The target is a mannose-binding protein from the barnacle Amphibalanus amphitrite, or possibly one domain of it. The site combines a helix, nearby strands and several loops, and presents both hydrophobic and acidic side chains.

Target sequence: MLIPDWLALTDGECFLPLVPPFSSMDADEAVQTCHFFGADVTLPEVLSAPSQERVHLLTGGNSAWLGLRRANSSSPWLWQGGRPANYTHWRDGQPYDTNGRDCVAMDRDGYWSNVDCNSYNYFVICYYKLA

The starting design is a 68-residue minibinder with three helices: SSEREELLERFEELLAELQEALEETYKKVRGKKDRKDRRKAFPRKLSKRDRSAREELMDILVELLEAL

Predicted complex (target, then binder):
């Protein structure tokens, strides 16, 4: 049975890239876009190397929001489900301890950068995981 | 199985309907530079038709995930 690449299912996880790519949305708008499909549908949670590889594939060589945030530069990074970030794929030297860069994007090469939550240059991929 | 194929086909149909609705909102948001205006244009309410489509989409997604 073939599962379409844009509907990527693994271990109860689904990554759903939006088509056409939605850009010009800040992090909060991106979250609202994913909630359009369901209250438990969020920005991507990247919990493992396989999930990292899948999300990177789905970006198609573009930058995309991840569902990782912190309250401020002194707070831990938490996925939108509340889980702390055990698996990470930070760009060397990141996250920066700079105020106002409290959201995360996957760069075109797959590495993560902490960025301004008010930025709007990132694609939207949505995520669902069975409870 | 043909049942799984039918579910996938229906899922894709519903997804296309919902993405079309989102695209109309995206067109409105794309032209607005003020954050307040963008948030106002972004959909917060679903039509009755879109609510029904979303419910069916998620029911199918859960069924597909449970089968795999």
């Amino acid at each position: 049975m073939l599962i379409p690449d844009w509907l990527a299912l693994t271990d109860g996880e689904c990554f759903l890239p939006l088509v056409p790519p939605f850009s010009s949305m800040d992090a909060d708008e991106a979250v609202q876009t994913c909630h359009f499909f369901g209250a438990d549908v969020t920005l991507p949670e990247v919990l493992s190397a396989p999930s990292q590889e899948r999300v990177h594939l789905l970006t198609g060589g573009n930058s995309a929001w991840l569902g990782l945030r912190r309250a401020n530069s002194s707070s831990p990074w938490l996925w939108q489900g509340g889980r702390p970030a055990n698996y990470t794929h930070w760009r060397d030297g990141q996250p920066y301890d700079t105020n106002g860069r409290d959201c995360v994007a996957m760069d075109r090469d797959g590495y993560w950068s902490n960025v301004d939550c008010n930025s709007y240059n990132y694609f939207v991929i949505c995520y669902y995981k069975l409870a | 199985s043909s049942e799984r194929e039918e579910l996938l086909e229906r899922f894709e149909e519903l997804l296309a309907e919902l993405q079309e609705a989102l695209e109309e909102t995206y067109k409105k948001v794309r032209g607005k530079k003020d954050r307040k205006d963008r948030r106002k244009a972004f959909p917060r309410k679903l039509s009755k038709r879109d609510r029904s489509a979303r419910e069916e989409l998620m029911d199918i997604l859960v069924e597909l995930l449970e089968a795999l």

Every structure and every effect on binding described here comes from computation, not experiment. All mutations are in the binder.

## R39K

Can lysine stand in for Arg39, which forms salt bridges from helix 2 to the target's Asp26 and Asp28? With R39K, predicted affinity is essentially unchanged, and the starting design stays. Lys39 loses both bridges and only grazes target Glu29, so these bridges appear dispensable here.

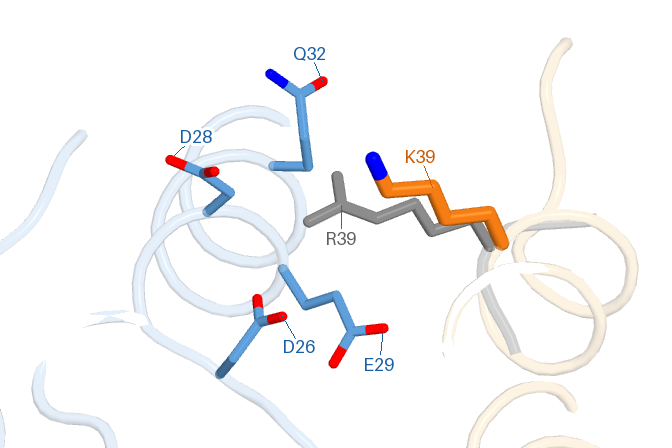
R39K near target Asp26, Asp28 and Glu29, with the old side chain gray, the new one orange and target residues blue. These views use one predicted model apiece and draw its polar contacts as dashes; only those that persist from model to model count as bonds in the text.

## E66A

Glu66, late in helix 3, rests against the target's Leu130. What does E66A do? The variant is about as likely to bind, by the model, and is not kept. Alanine hardly reaches the leucine, suggesting that this contact contributes little.

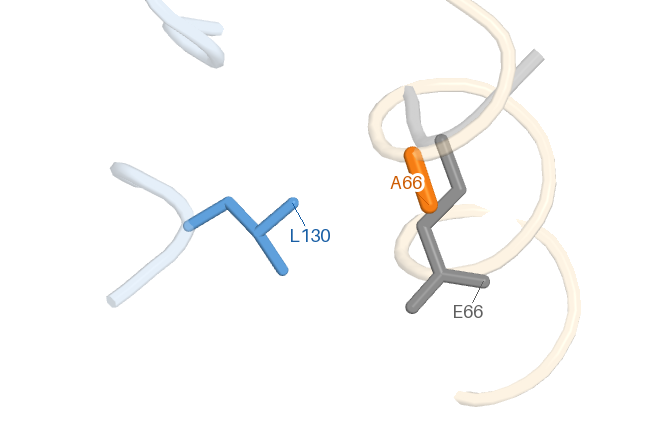
E66A beside target Leu130.

## E12D/L22Q

In helix 1, Glu12 touches target Trp6, while Leu22 sits against target Phe22, Phe36 and Phe37. How does E12D/L22Q fare? Predicted affinity decreases sharply, and the model cannot place the binder reliably. A polar amide among aromatic rings is a plausible cause, but the two mutations are not separated.

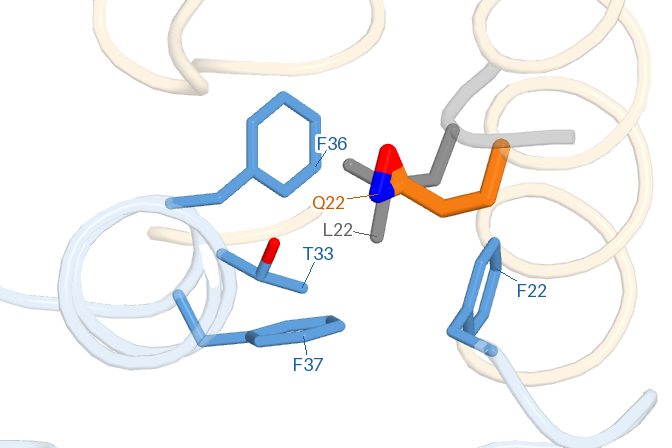
L22Q laid onto the earlier design's pose, near target Phe22, Phe36 and Phe37.

## L65R

What happens when L65R replaces a helix 3 leucine that touches the target's Leu9, Gly12, Tyr128 and Leu130? The variant is less likely to bind, by the model. Of those partners, Arg65 keeps only Leu130. A charged tip probably suits this largely nonpolar patch poorly.

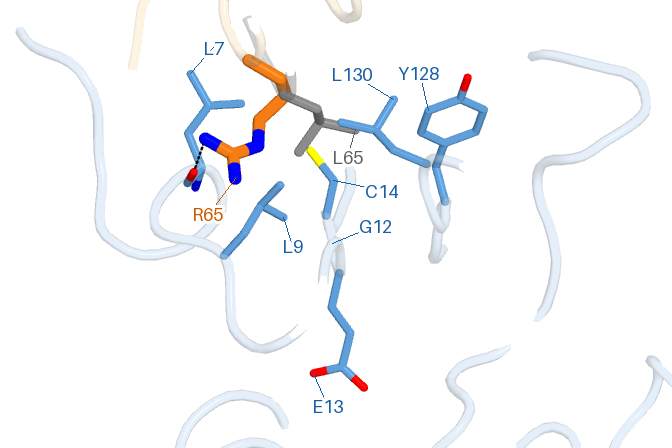
L65R near target Leu9, Gly12, Tyr128 and Leu130.

## L57F

Leu57, also in helix 3, contacts target Phe37. What does the ring introduced by L57F change? Predicted affinity increases, making this the best design so far, and the mutation is carried forward. Phe57 keeps that contact and also reaches target Leu16, probably covering more hydrophobic surface.

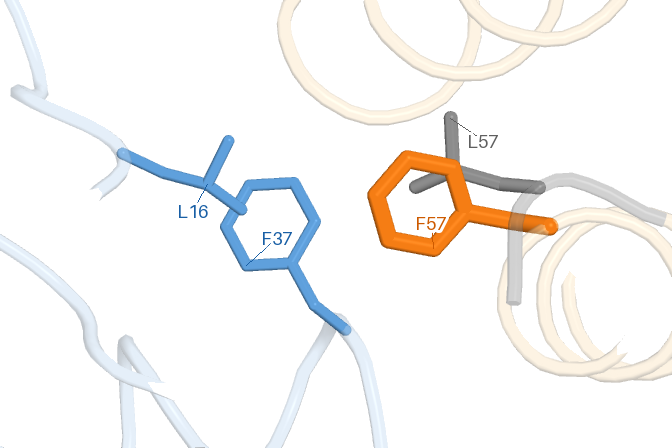
L57F with target Leu16 and Phe37.

## F42Y/L64P

Phe42 in helix 2 lies against target Gln32 and Thr33, while Leu64 has no lasting target contact. What follows from F42Y/L64P? The variant is much less likely to bind, by the model. Tyr42 meets target Met25 and Glu29 and hydrogen-bonds to Thr33, and Pro64 remains off the interface. Proline may disrupt helix 3, though the tyrosine could also be responsible.

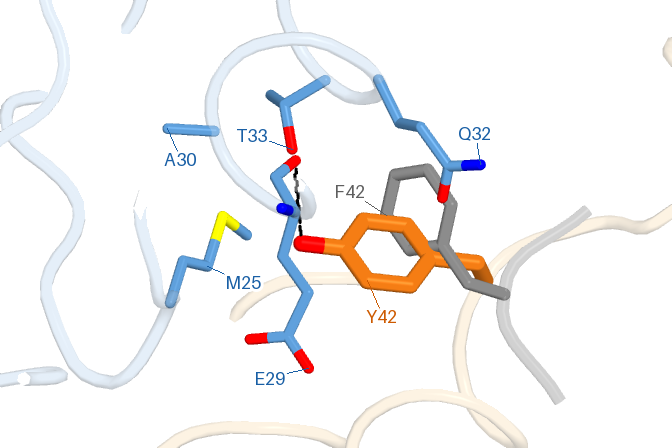
F42Y near target Met25, Glu29, Gln32 and Thr33.

## L22R/R30K

Leu22 now touches target Phe22, Thr33, Phe36 and Phe37, whereas Arg30 has no steady partner on the target. Does L22R/R30K matter? Predicted affinity holds about level, and neither mutation is kept. Arg22 retains all three phenylalanines and adds target Leu18. Its long hydrocarbon stem may do much of leucine's job.

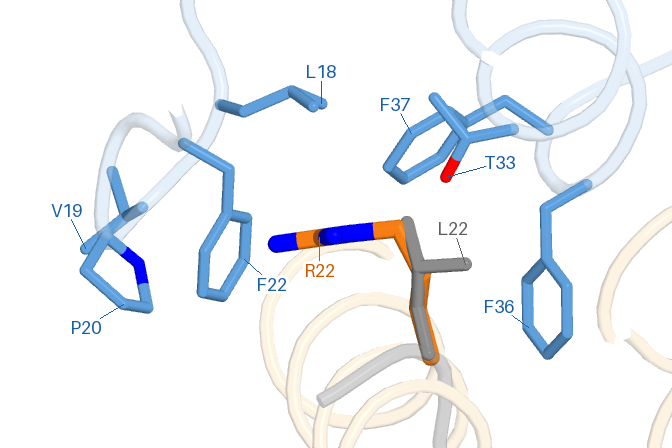
L22R among target Leu18, Phe22, Phe36 and Phe37.

## L22N

And what if L22N puts asparagine against those same target rings? Predicted affinity decreases steeply, with no trustworthy bound arrangement. Short and polar, asparagine probably lacks the nonpolar surface that leucine and arginine offer. This also strengthens the suspicion of the earlier glutamine.

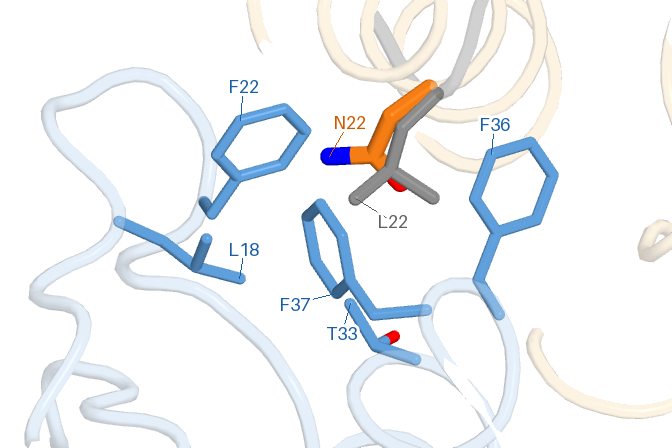
L22N laid onto the earlier design's pose, near target Phe22, Phe36 and Phe37.

## E23Y/R35Y

Glu23 in helix 1 touches target Phe22. Arg35 in helix 2 forms a salt bridge with target Asp26 and hydrogen bonds with Tyr120 and the backbone of Asn118. Where does E23Y/R35Y leave the design? It is about as likely to bind as before, by the model, and is set aside. Tyr23 meets target Pro20, while Tyr35 only brushes the acidic residues. Either arginine's bonds are expendable here or something offsets their loss.

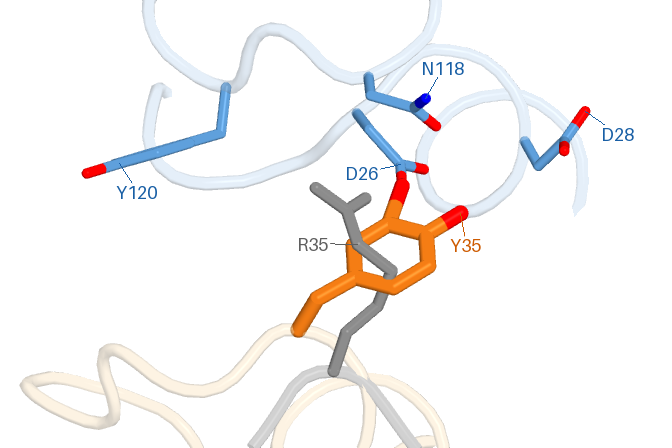
R35Y near target Asp26, Asp28, Asn118 and Tyr120.

## R54Y

Arg54 in helix 3 hydrogen-bonds to the backbone of target His35 and touches Phe37 and Gly38. What is the effect of R54Y? Predicted affinity decreases. Tyr54 lies against target Phe36 and Phe37 but loses the hydrogen bond. Arginine's positive charge may better suit the exposed carbonyls at the end of this target helix.

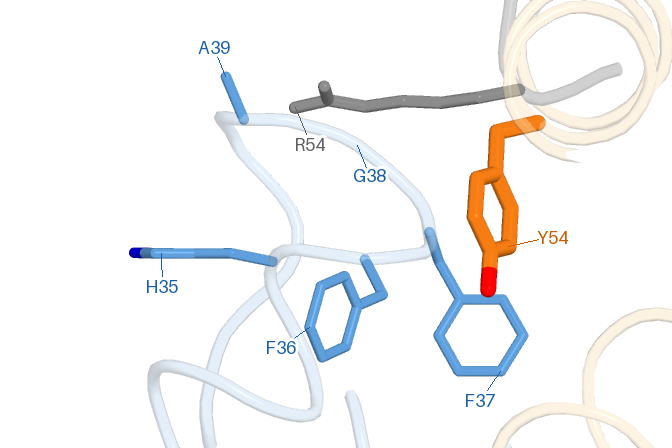
R54Y near target His35, Phe36, Phe37 and Gly38.

## Q19W/R54Y

Gln19 in helix 1 touches target Phe37, as does Arg54. How does Q19W/R54Y compare? This variant is far less likely to bind, by the model, and its placement is uncertain. The drop exceeds that of R54Y alone, so the bulky tryptophan probably adds a cost of its own.

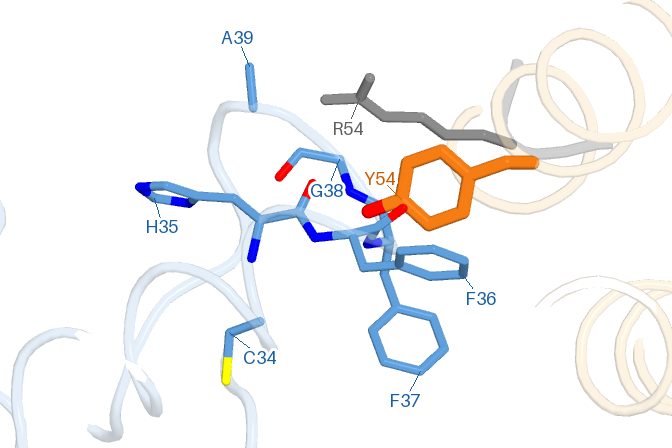
R54Y laid onto the earlier design's pose, near target His35, Phe36 and Phe37.

## L15F

Leu15 in helix 1 also contacts target Phe37. What comes of L15F? Predicted affinity increases greatly, and the best design so far now carries L15F/L57F. Phe15 reaches target Leu16 and Leu18 as well as Phe37, apparently filling out the hydrophobic cluster. The binder's Gln19, Tyr26 and Arg38 also gain hydrogen bonds to the target backbone.

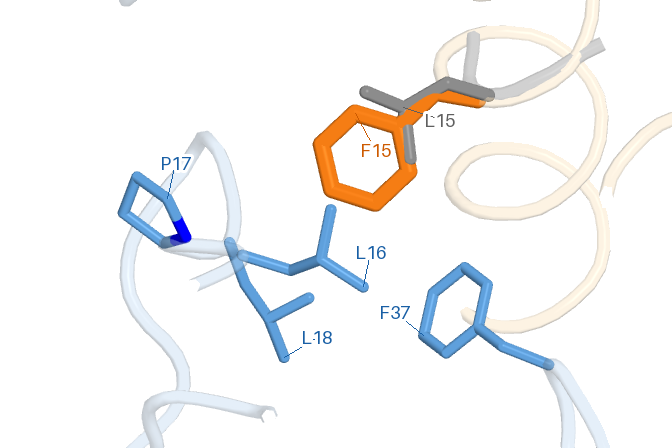
L15F with target Leu16, Leu18 and Phe37.

## Y26W/D50K

Tyr26 in helix 1 touches target Phe22 and Met25 and hydrogen-bonds to the backbone of Ser23. Asp50, in a binder loop, makes no steady target contact. What does Y26W/D50K bring? The variant is less likely to bind, by the model. Trp26 shifts to target Ser24 and Met25 and loses the hydrogen bond, while Lys50 stays clear. This variant alone cannot apportion the effect.

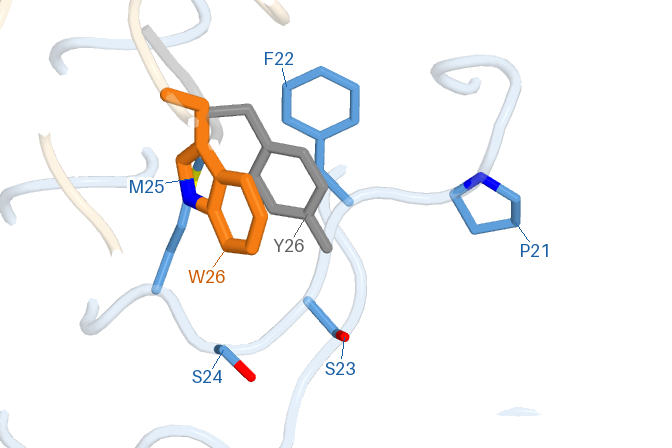
Y26W near target Phe22, Ser23, Ser24 and Met25.

## R39K/F42Y

Arg39 now forms salt bridges with target Asp26, Asp28 and Glu29, and Phe42 touches Glu29 and Gln32. What happens with R39K/F42Y? There is a large decrease in predicted affinity. Lys39 has no lasting target contact, and Tyr42 keeps only Gln32. Both variants with F42Y fare badly, which makes it a suspect, but Arg39 may matter more here than in the starting design.

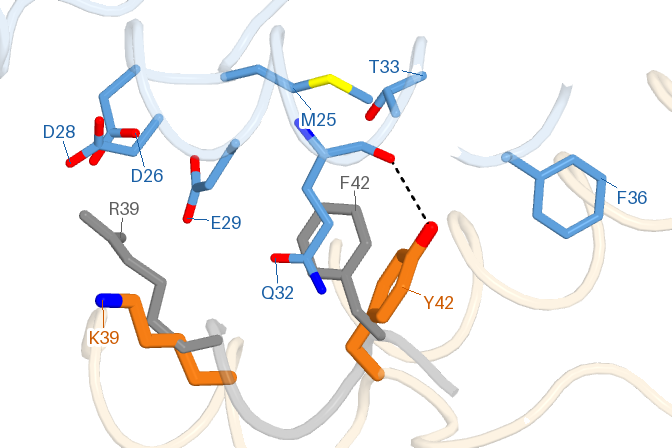
R39K/F42Y near target Asp26, Asp28, Glu29 and Gln32.

## Q19T

Gln19 now touches target Leu18 and Phe37 and hydrogen-bonds to the backbone of Val19. How does the smaller side chain of Q19T perform? It leaves the design less likely to bind, by the model. Thr19 only skims the target and loses the hydrogen bond, probably because it lacks glutamine's reach.

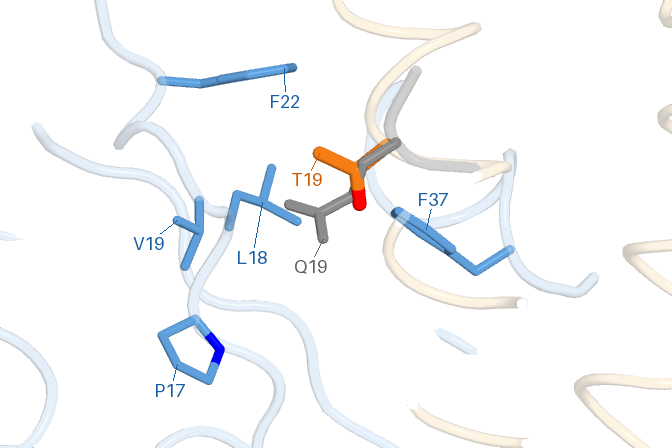
Q19T near target Leu18, Val19 and Phe37.

## R35M

Arg35 still engages target Asp26, Asn118 and Tyr120. What does R35M do? Predicted affinity decreases sharply. Met35 merely touches Asp26, and the binder's Arg39 loses its bridge to target Glu29. Lost polar bonds may contribute, but they are not a full explanation, since tyrosine was tolerated here alongside E23Y in an earlier design.

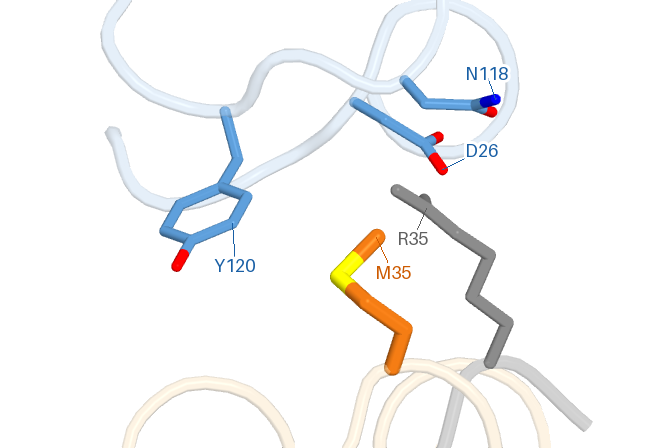
R35M near target Asp26, Asn118 and Tyr120.

## Y26W

What does Y26W do on its own, replacing the tyrosine that meets target Phe22, Ser23 and Met25? The variant is less likely to bind, by the model. Trp26 again touches target Ser24 and Met25, without the Phe22 contact or the hydrogen bond. Tryptophan is therefore unfavorable in this background even without D50K.

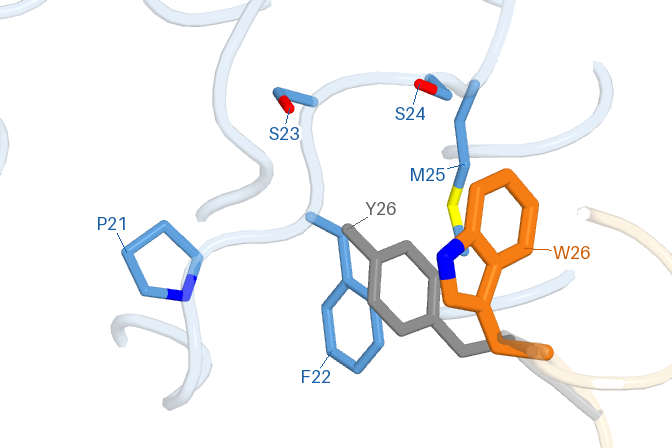
Y26W beside target Phe22, Ser23, Ser24 and Met25.

## L22I/Y26W

Leu22 and Tyr26, a helical turn apart, both touch target Phe22. How does L22I/Y26W turn out? Predicted affinity decreases. Ile22 keeps target Thr33, Phe36 and Phe37, and Trp26 meets Ser24, Met25 and Glu29, but neither holds Phe22. The result resembles Y26W alone, so isoleucine has no clear effect of its own.

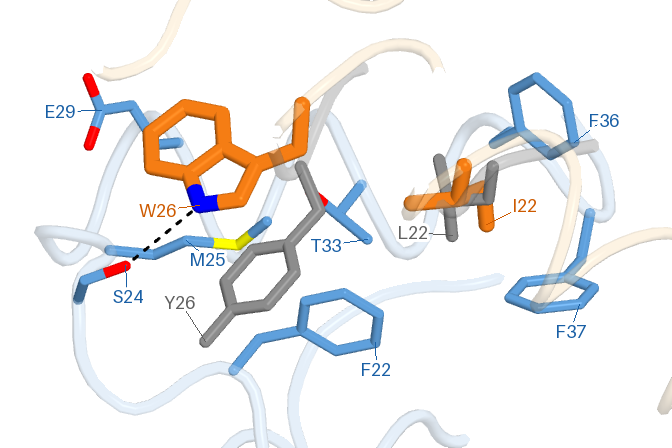
L22I/Y26W near target Phe22, Met25, Phe36 and Phe37.

## Y26W/R51P

Tyr26 has the same target partners as before, while Arg51, at the start of helix 3, has no steady ones. What results from Y26W/R51P? The variant is more likely to bind, by the model, and both mutations are kept. Trp26 touches target Met25 and Glu29, and the binder's Arg39 gains a hydrogen bond to target Asn118. Since Y26W alone lowers predicted affinity, R51P makes the difference in this pairing. Pro51 stays off the interface, so the contacts do not explain why; proline often suits a helix's first turn and may steady the binder.

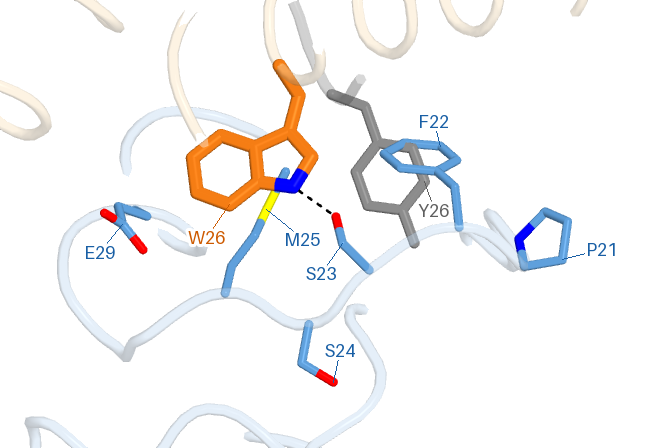
Y26W near target Phe22, Met25 and Glu29.

## The final design

The overall best carries L15F/Y26W/R51P/L57F. Its predicted affinity is far above the starting design's, and its interface is modelled with confidence.

Final sequence: SSEREELLERFEELFAELQEALEETWKKVRGKKDRKDRRKAFPRKLSKRDPSAREEFMDILVELLEAL

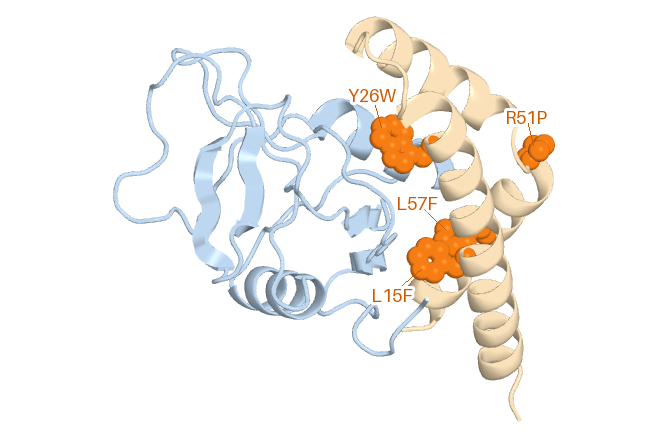
The final complex, with the target pale blue, the binder pale orange and side chains that differ from the start as orange spheres.

So what does this target want? The predictions favor hydrophobic coverage of its Leu16, Leu18, Phe36 and Phe37, supplied by phenylalanines at binder positions 15 and 57 and a side chain with ample hydrocarbon, such as leucine, at 22. They also favor leucine over arginine at binder position 65, beside target Tyr128 and Leu130.

Around this core, the predictions favor keeping the binder's Gln19, Phe42 and Arg54, with Arg35 and Arg39 facing target Asp26 and Asp28, though the evidence for those last two arginines depends on context. Tryptophan at binder position 26 is favored only together with Pro51. The changes to avoid in the binder are a short polar residue at 22, threonine or tryptophan at 19, methionine at 35, tyrosine at 54 and, less certainly, tyrosine at 42 or proline at 64.